The target was N-acetylmuramoyl-L-alanine amidase from Eubacteriales.

Target sequence: MSKYLIAVDSGHGMQTAGKRTPAIPKVWFGKKKGSIIHEKEFNKPTAEFLIEALKRCGFDTINVSPGTVDISLKERYTKANNVNADIFVSKHYNSQDNKWGDENGIETIISQYASDKTKRLAKLVQKELVKAHKRRDRGVKTDIESSGFNIAVLRNTKMPAILTESGFMDNLEEAKTMLDPAFQKKDAEATCVAICKYFNVKYVKPL

Starting nanobody, numbered sequentially along the chain: EVQLVESGGGLVQAGGSLRLSCVASGIPLGELQLAWYRQPPGNERDWVATIQDGRPILADSVKGRFTVSRDNAKNTLYLQMNSLEPEDTATYYCWDLLHRIWGQGTLVTVSS

Here is the predicted structure of the unmutated complex.
Amino acid sequence: MSKYLIAVDSGHGMQTAGKRTPAIPKVWFGKKKGSIIHEKEFNKPTAEFLIEALKRCGFDTINVSPGTVDISLKERYTKANNVNADIFVSKHYNSQDNKWGDENGIETIISQYASDKTKRLAKLVQKELVKAHKRRDRGVKTDIESSGFNIAVLRNTKMPAILTESGFMDNLEEAKTMLDPAFQKKDAEATCVAICKYFNVKYVKPL
Amino acid sequence: EVQLVESGGGLVQAGGSLRLSCVASGIPLGELQLAWYRQPPGNERDWVATIQDGRPILADSVKGRFTVSRDNAKNTLYLQMNSLEPEDTATYYCWDLLHRIWGQGTLVTVSS
């Protein structure tokens, strides 16, 4: 069994504070019609499912963003660096402009200074996510290509670091599906499969 | 209520200059994370320039020709475009990362 340490981040910070659904048109998974659903509500359970899957496969994990309180980007990357995590994975969901629209699909984001190791991790994760969800493949992008900004948790971590965006919270079909715990678990399991491949570790299916 | 309004576009000859403005309302400029994008006719939007932590970051295609600056007193982000080429023809947009808000755009046409 490998003793690799995986830092997991449920993305929510300054750079993602505004990502959300528009007002939802119906009751979705217990959320009332007209609710605005913020990205953290998608990210947190997805990250928790990923930690569960990674532990099942024999990895050690650190959650750099535990709980419901939004902690700083600096605290997140500092935690990962201080424990010398082997990789850093941040789970996000996307939005275009927070108005219902047609933008869709999955992308994985890396620093524009990403190493070859980071590019390999990102390509594996992107491939597995697209395979699992059967959504449009937006590819692996740099932080500048995706947002026009340096992303702190990708730039200031000392290990291969990626950020995933598994669909758009302002796409009606995608947002409803992503709020389903089954989607979030599938997202996490696909990410775990890719991490297993990256480290040449056997993927162990959930019970 | 955050709004972004671009202006300063127009028709200009190759080699000329224009200055675009993006006026923010509803929130101080210093509380936004703003960038310039452009969309050439029939193409996708491309990132052009950002100010982050007081420093400009420019796309390779415009380095040396464009500069980006801000005036907090006027709540305005600027894009100074020099040595314009026909390939710079596009609708230019201001973008706020934090609120995911686009302006409506200002058209720049560079004639050869």

All structures and outcomes here are computational predictions, untested by experiment.

The first trial changed threonine 50 to leucine in the binder's CDR2, and it ranked lower than the starting design. Thr50 had hydrogen-bonded to the backbone of target Gly148 and rested against Phe149. Leucine has no hydroxyl to make that bond, which may explain why the variant could not be placed reliably.

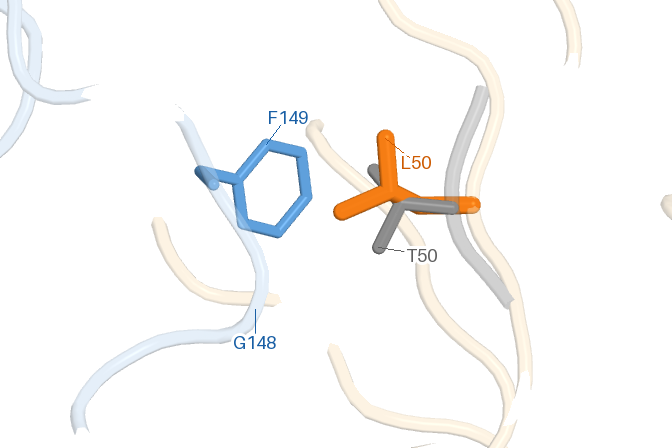
Threonine 50 to leucine, overlaid on the earlier pose near Gly148 and Phe149, with the old side chain gray, the new one orange and the target blue. Throughout, dashed lines are the polar contacts of just the one model drawn; the discussion ignores those that don't recur across predictions.

The second trial combined leucine 34 to phenylalanine and alanine 35 to methionine in CDR1, threonine 50 to arginine, and arginine 100 to glycine in CDR3. It ranked lower. The first three substitutions added bulk near target Phe149. The fourth removed a side chain that had lain against target Lys19, Asp97 and Asn98 and bonded to the Ser95 backbone. No convincing pose emerged, and the effects could not be separated.

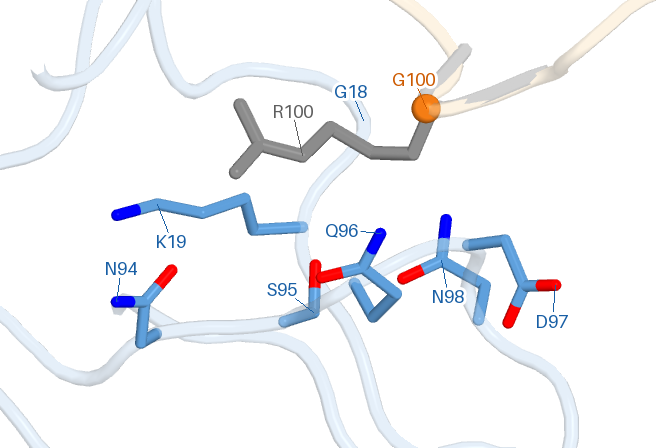
Arginine 100 to glycine, overlaid on the earlier pose near target Lys19 and Asn94 to Asn98.

Leucine 34 to methionine, tried alone, was predicted to be deleterious. Leu34 had only grazed target Phe149, so its contacts did not explain why the pose became uncertain. This position usually faces a nanobody's core, and the substitution may have disturbed the support for CDR1.

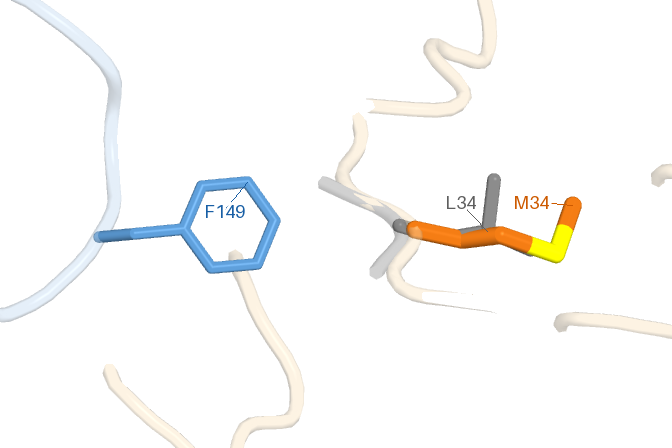
Leucine 34 to methionine beside target Phe149.

Threonine 50 to glutamine ranked lower in the fourth trial. Glutamine can donate a hydrogen bond, yet it gave no dependable pose. Taken with the leucine result, this suggested that threonine's short reach mattered for meeting the target Gly148 backbone beside Phe149.

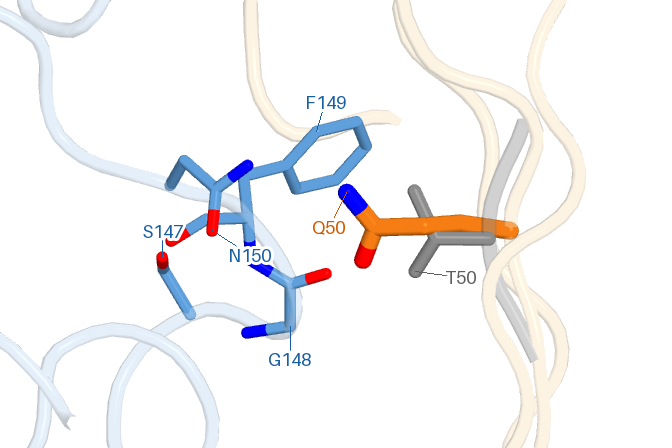
Threonine 50 to glutamine, overlaid on the earlier pose near target Ser147 to Asn150.

Next, glutamine 33 to serine in CDR1 was predicted to be beneficial, and it became the baseline, the design on which further trials were built. Serine kept the contact with target Phe149, although binder Leu98 lost its backbone hydrogen bond to target Gly18. The contacts showed no obvious gain, but a smaller side chain may have accommodated the aromatic ring more easily.

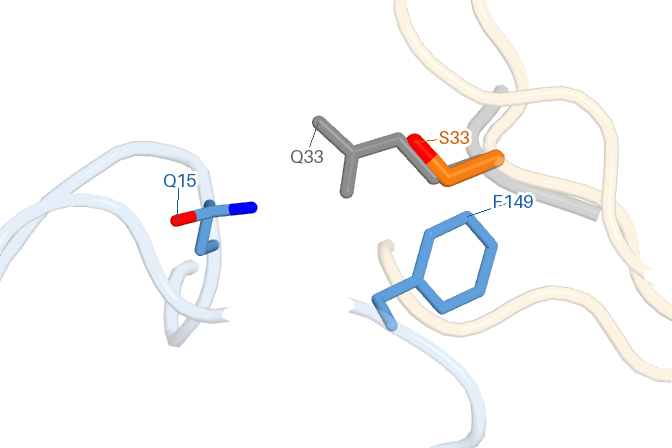
Glutamine 33 to serine near target Gln15 and Phe149.

With leucine 97 to lysine in CDR3, the design ranked far lower. Leu97 had offered target Phe149 a hydrophobic surface, and the variant had no well-defined pose. In this setting, a charged group may have been hard to fit beside the ring.

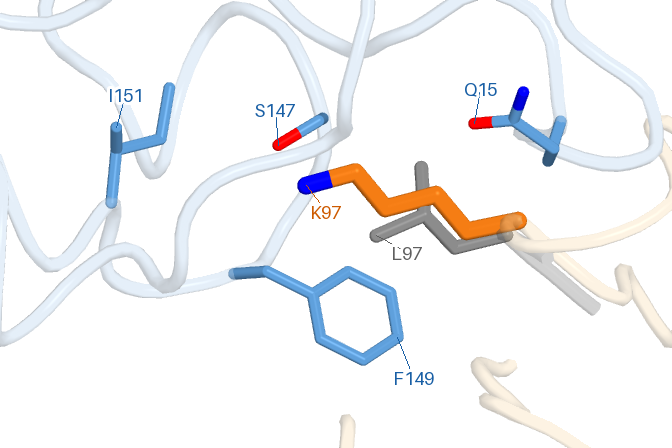
Leucine 97 to lysine near target Gln15, Ser147, Phe149 and Ile151.

The seventh trial brought together leucine 29 to phenylalanine in CDR1, isoleucine 57 to leucine in CDR2, leucine 97 to lysine and arginine 100 to valine. It ranked higher, and all four were carried forward. Position 29 still made no lasting contact, while Leu57 brushed target Ile144 and Gly148 as well as Asn150. Lys97 now lay against target Ser147 and Phe149 and bonded through its own backbone to Lys19. Val100 gave up arginine's bond to target Ser95 but nestled against Lys19, Ser95, Asp97 and Asn98.

Elsewhere, binder Trp95 gained contact with target Ser147 and Phe149, and framework Trp102 bonded to the target Gln96 backbone, while framework Tyr37 lost its bond to target Gly148. CDR3 appeared to have settled differently. No single substitution could be credited, but the effect of Lys97 evidently depended on its surroundings.

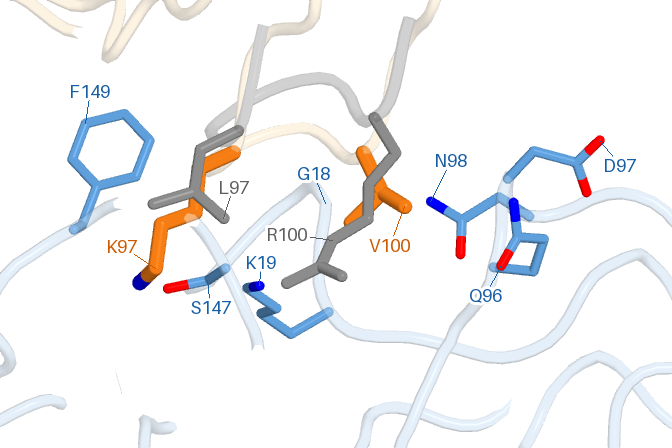
Arginine 100 to valine and leucine 97 to lysine, with target Lys19, Asp97, Asn98, Ser147 and Phe149.

Valine 100 to glutamine then ranked lower than this baseline. Gln100 made a hydrogen bond to target Ser95 and still touched Asp97 and Asn98, but it left Lys19. Binder Lys97 lost its bond to target Lys19, and Trp102 lost its hold on target Gln96 and Asp97. The longer side chain probably shifted the loop at a cost that the new bond did not repay.

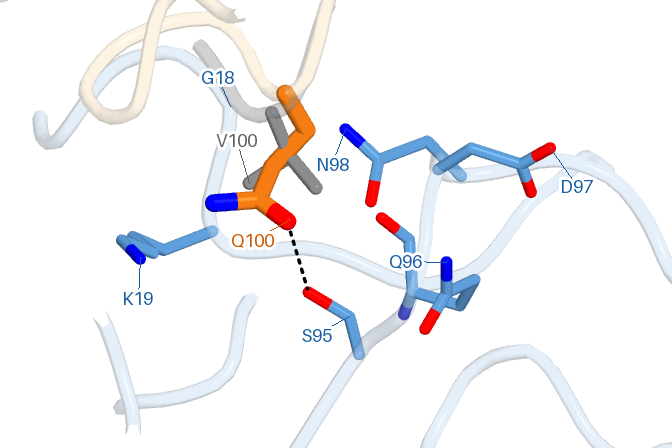
Valine 100 to glutamine near target Lys19 and Ser95 to Asn98.

In the ninth trial, glutamine 52, arginine 55 and proline 56 in CDR2 each became glutamate, and lysine 97 became phenylalanine. The set was predicted to be strongly deleterious. Gln52 had touched target Phe149 and Asn150 and bonded to the Asn150 backbone, whereas positions 55 and 56 had no persistent contacts. Glutamate cannot donate a hydrogen bond as glutamine does, and a ring at 97 may have crowded target Phe149, but without a credible pose neither idea could be checked.

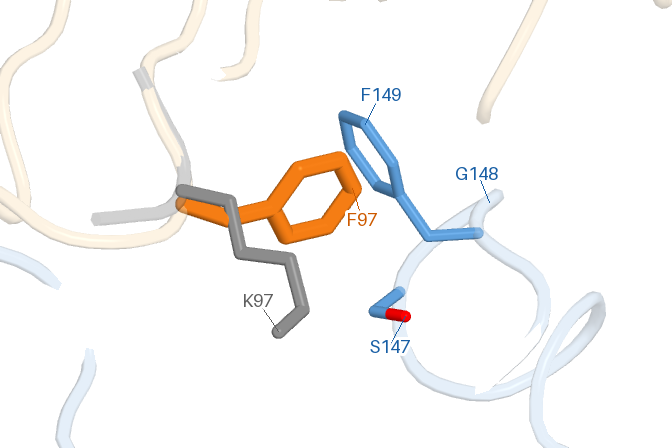
Lysine 97 to phenylalanine, overlaid on the earlier pose near target Ser147, Gly148 and Phe149.

Leucine 98 to glutamine in CDR3 ranked far higher and joined the baseline. Leu98 had only skimmed target Gly18 and Lys19, whereas Gln98 hydrogen-bonded to the backbone of Ala17. Binder His99 also came to rest on target Ala17, and Val100 reached target Gln96. An amide suits the exposed peptide groups of a loop, and this one plausibly anchored its neighbors too.

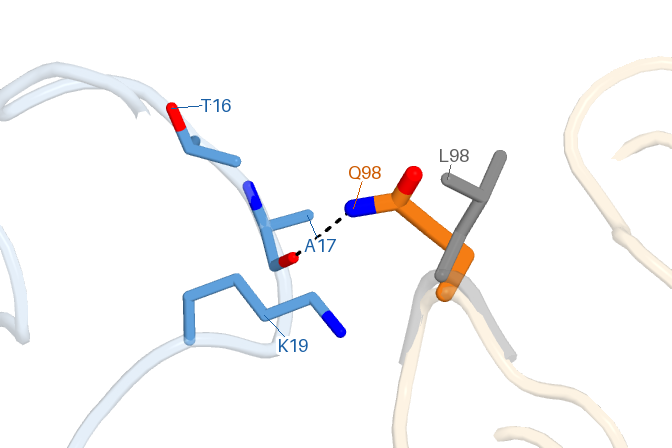
Leucine 98 to glutamine near target Thr16, Ala17 and Lys19.

The eleventh trial changed leucine 57 to glutamine and, in CDR3, tryptophan 95 to leucine, lysine 97 to valine and glutamine 98 to lysine. This combination ranked far lower. Leu57 had been peripheral, but Trp95 and Lys97 had covered target Ser147 and Phe149, and Gln98 had held the Ala17 backbone. The pose became unreliable, perhaps because that cover shrank, or because Lys98 added positive charge near target Lys19, already close to binder Lys97.

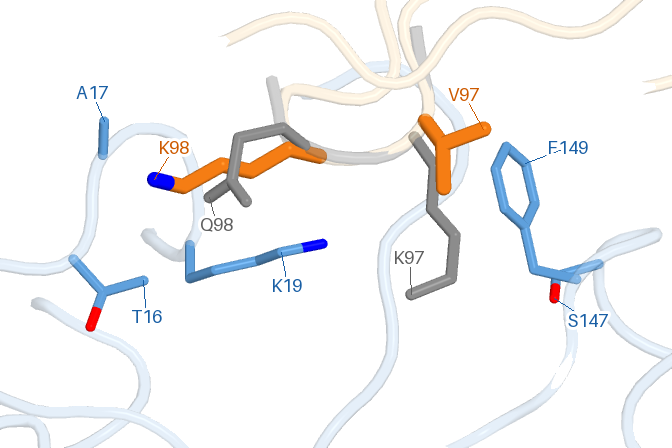
Lysine 97 to valine and glutamine 98 to lysine, overlaid on the earlier pose near target Ala17, Lys19, Ser147 and Phe149.

Threonine 50 to tryptophan, isoleucine 51 to leucine in CDR2, tryptophan 95 to glutamine and glutamine 98 to tryptophan were together predicted to be strongly deleterious. Ile51 had been only marginally in touch with target Phe149. The other substitutions, however, put bulky rings where polar residues had bonded to target Gly148 and Ala17, and removed a ring from Ser147 and Phe149. Any of these could have left the pose unresolved.

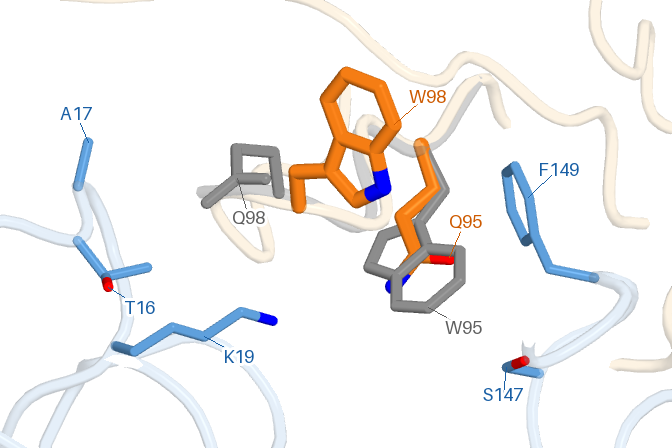
Glutamine 98 to tryptophan and tryptophan 95 to glutamine, overlaid on the earlier pose near target Ala17, Ser147 and Phe149.

The thirteenth trial made leucine 57 to valine, lysine 97 to histidine, glutamine 98 to isoleucine and histidine 99 to asparagine, and again ranked far below the baseline. The three consecutive CDR3 residues had linked target Ala17, Lys19, Asn98, Ser147 and Phe149, and no trustworthy pose survived the changes. Losing the amide at binder position 98 was a plausible cause, though it was not isolated here.

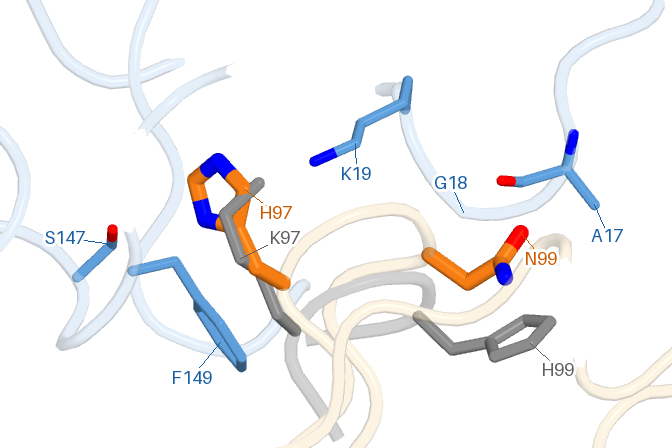
Lysine 97 to histidine and histidine 99 to asparagine near target Ala17, Lys19, Ser147 and Phe149.

Glutamate 31 to aspartate in CDR1 was predicted to be neutral and was not kept. Neither residue engaged the target consistently, and the charge was unchanged.

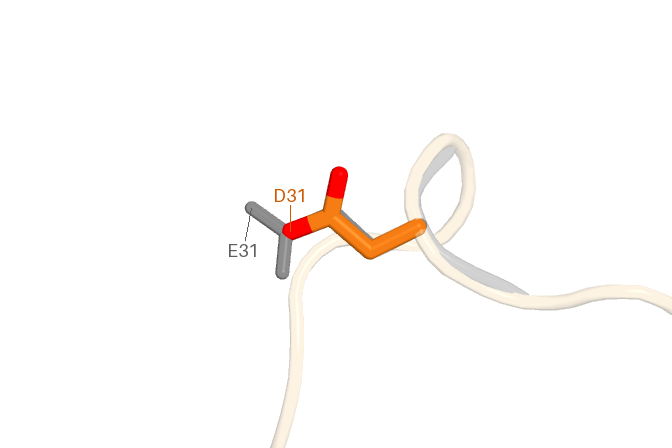
Glutamate 31 to aspartate, with no target residue close enough to be drawn.

Valine 100 to leucine ranked far lower. Leucine touched the same target stretch, Ser95 to Asn98, but binder His99 lost its contact with target Ala17, and Trp102 lost its bond to target Gln96. As with glutamine, the extra length seemed to displace neighboring residues, so hydrophobicity alone was not enough.

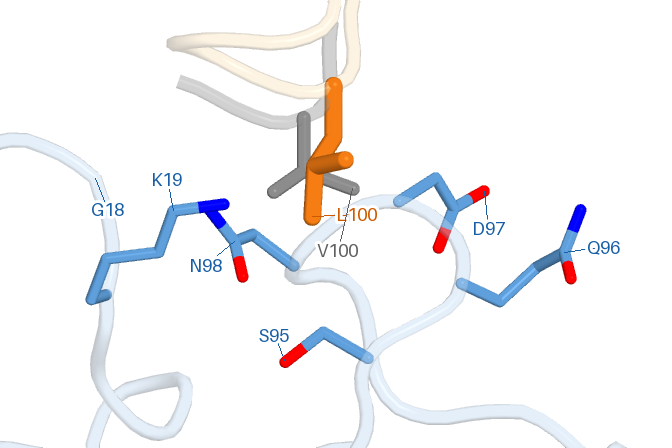
Valine 100 to leucine near target Gly18, Lys19 and Ser95 to Asn98.

The best design was therefore that of the tenth trial, carrying Phe29, Ser33, Leu57, Lys97, Gln98 and Val100. It ranked far higher than the start, with moderate confidence in its predicted interface.

Final sequence: EVQLVESGGGLVQAGGSLRLSCVASGIPFGELSLAWYRQPPGNERDWVATIQDGRPLLADSVKGRFTVSRDNAKNTLYLQMNSLEPEDTATYYCWDKQHVIWGQGTLVTVSS

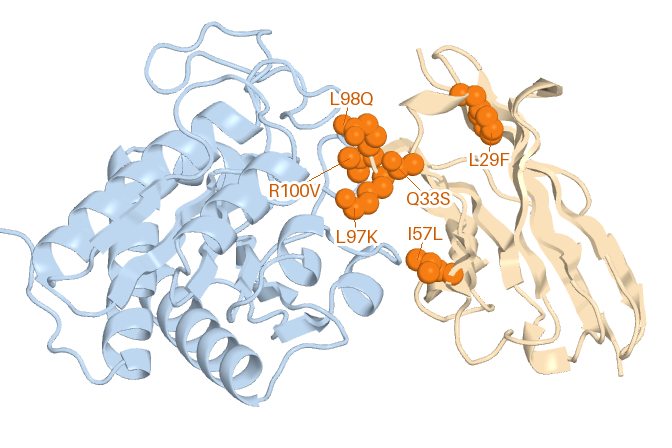
The final complex, with the target pale blue, the binder pale orange and the side chains that differ from the start as orange spheres.

Overall, the predictions favored a binder that surrounded target Phe149 and hydrogen-bonded to the backbone of nearby loops. Around that ring they favored a small Ser33 and a short, hydroxyl-bearing Thr50. Binder Ala35, Gln52, Trp95 and Lys97 completed the enclosure, although the first three were never varied alone and lysine was tolerated only alongside other substitutions. In the framework, Tyr37 and Trp47 met target Ser147, Ile144 and Gly148.

At the other patch, the predictions favored an amide at binder position 98 to reach the target Ala17 backbone, and a compact valine at 100 against target Ser95 to Asn98, leaving His99 and Trp102 in place. They argued against larger residues at 50, leucine or glutamine at 100, and methionine in place of Leu34.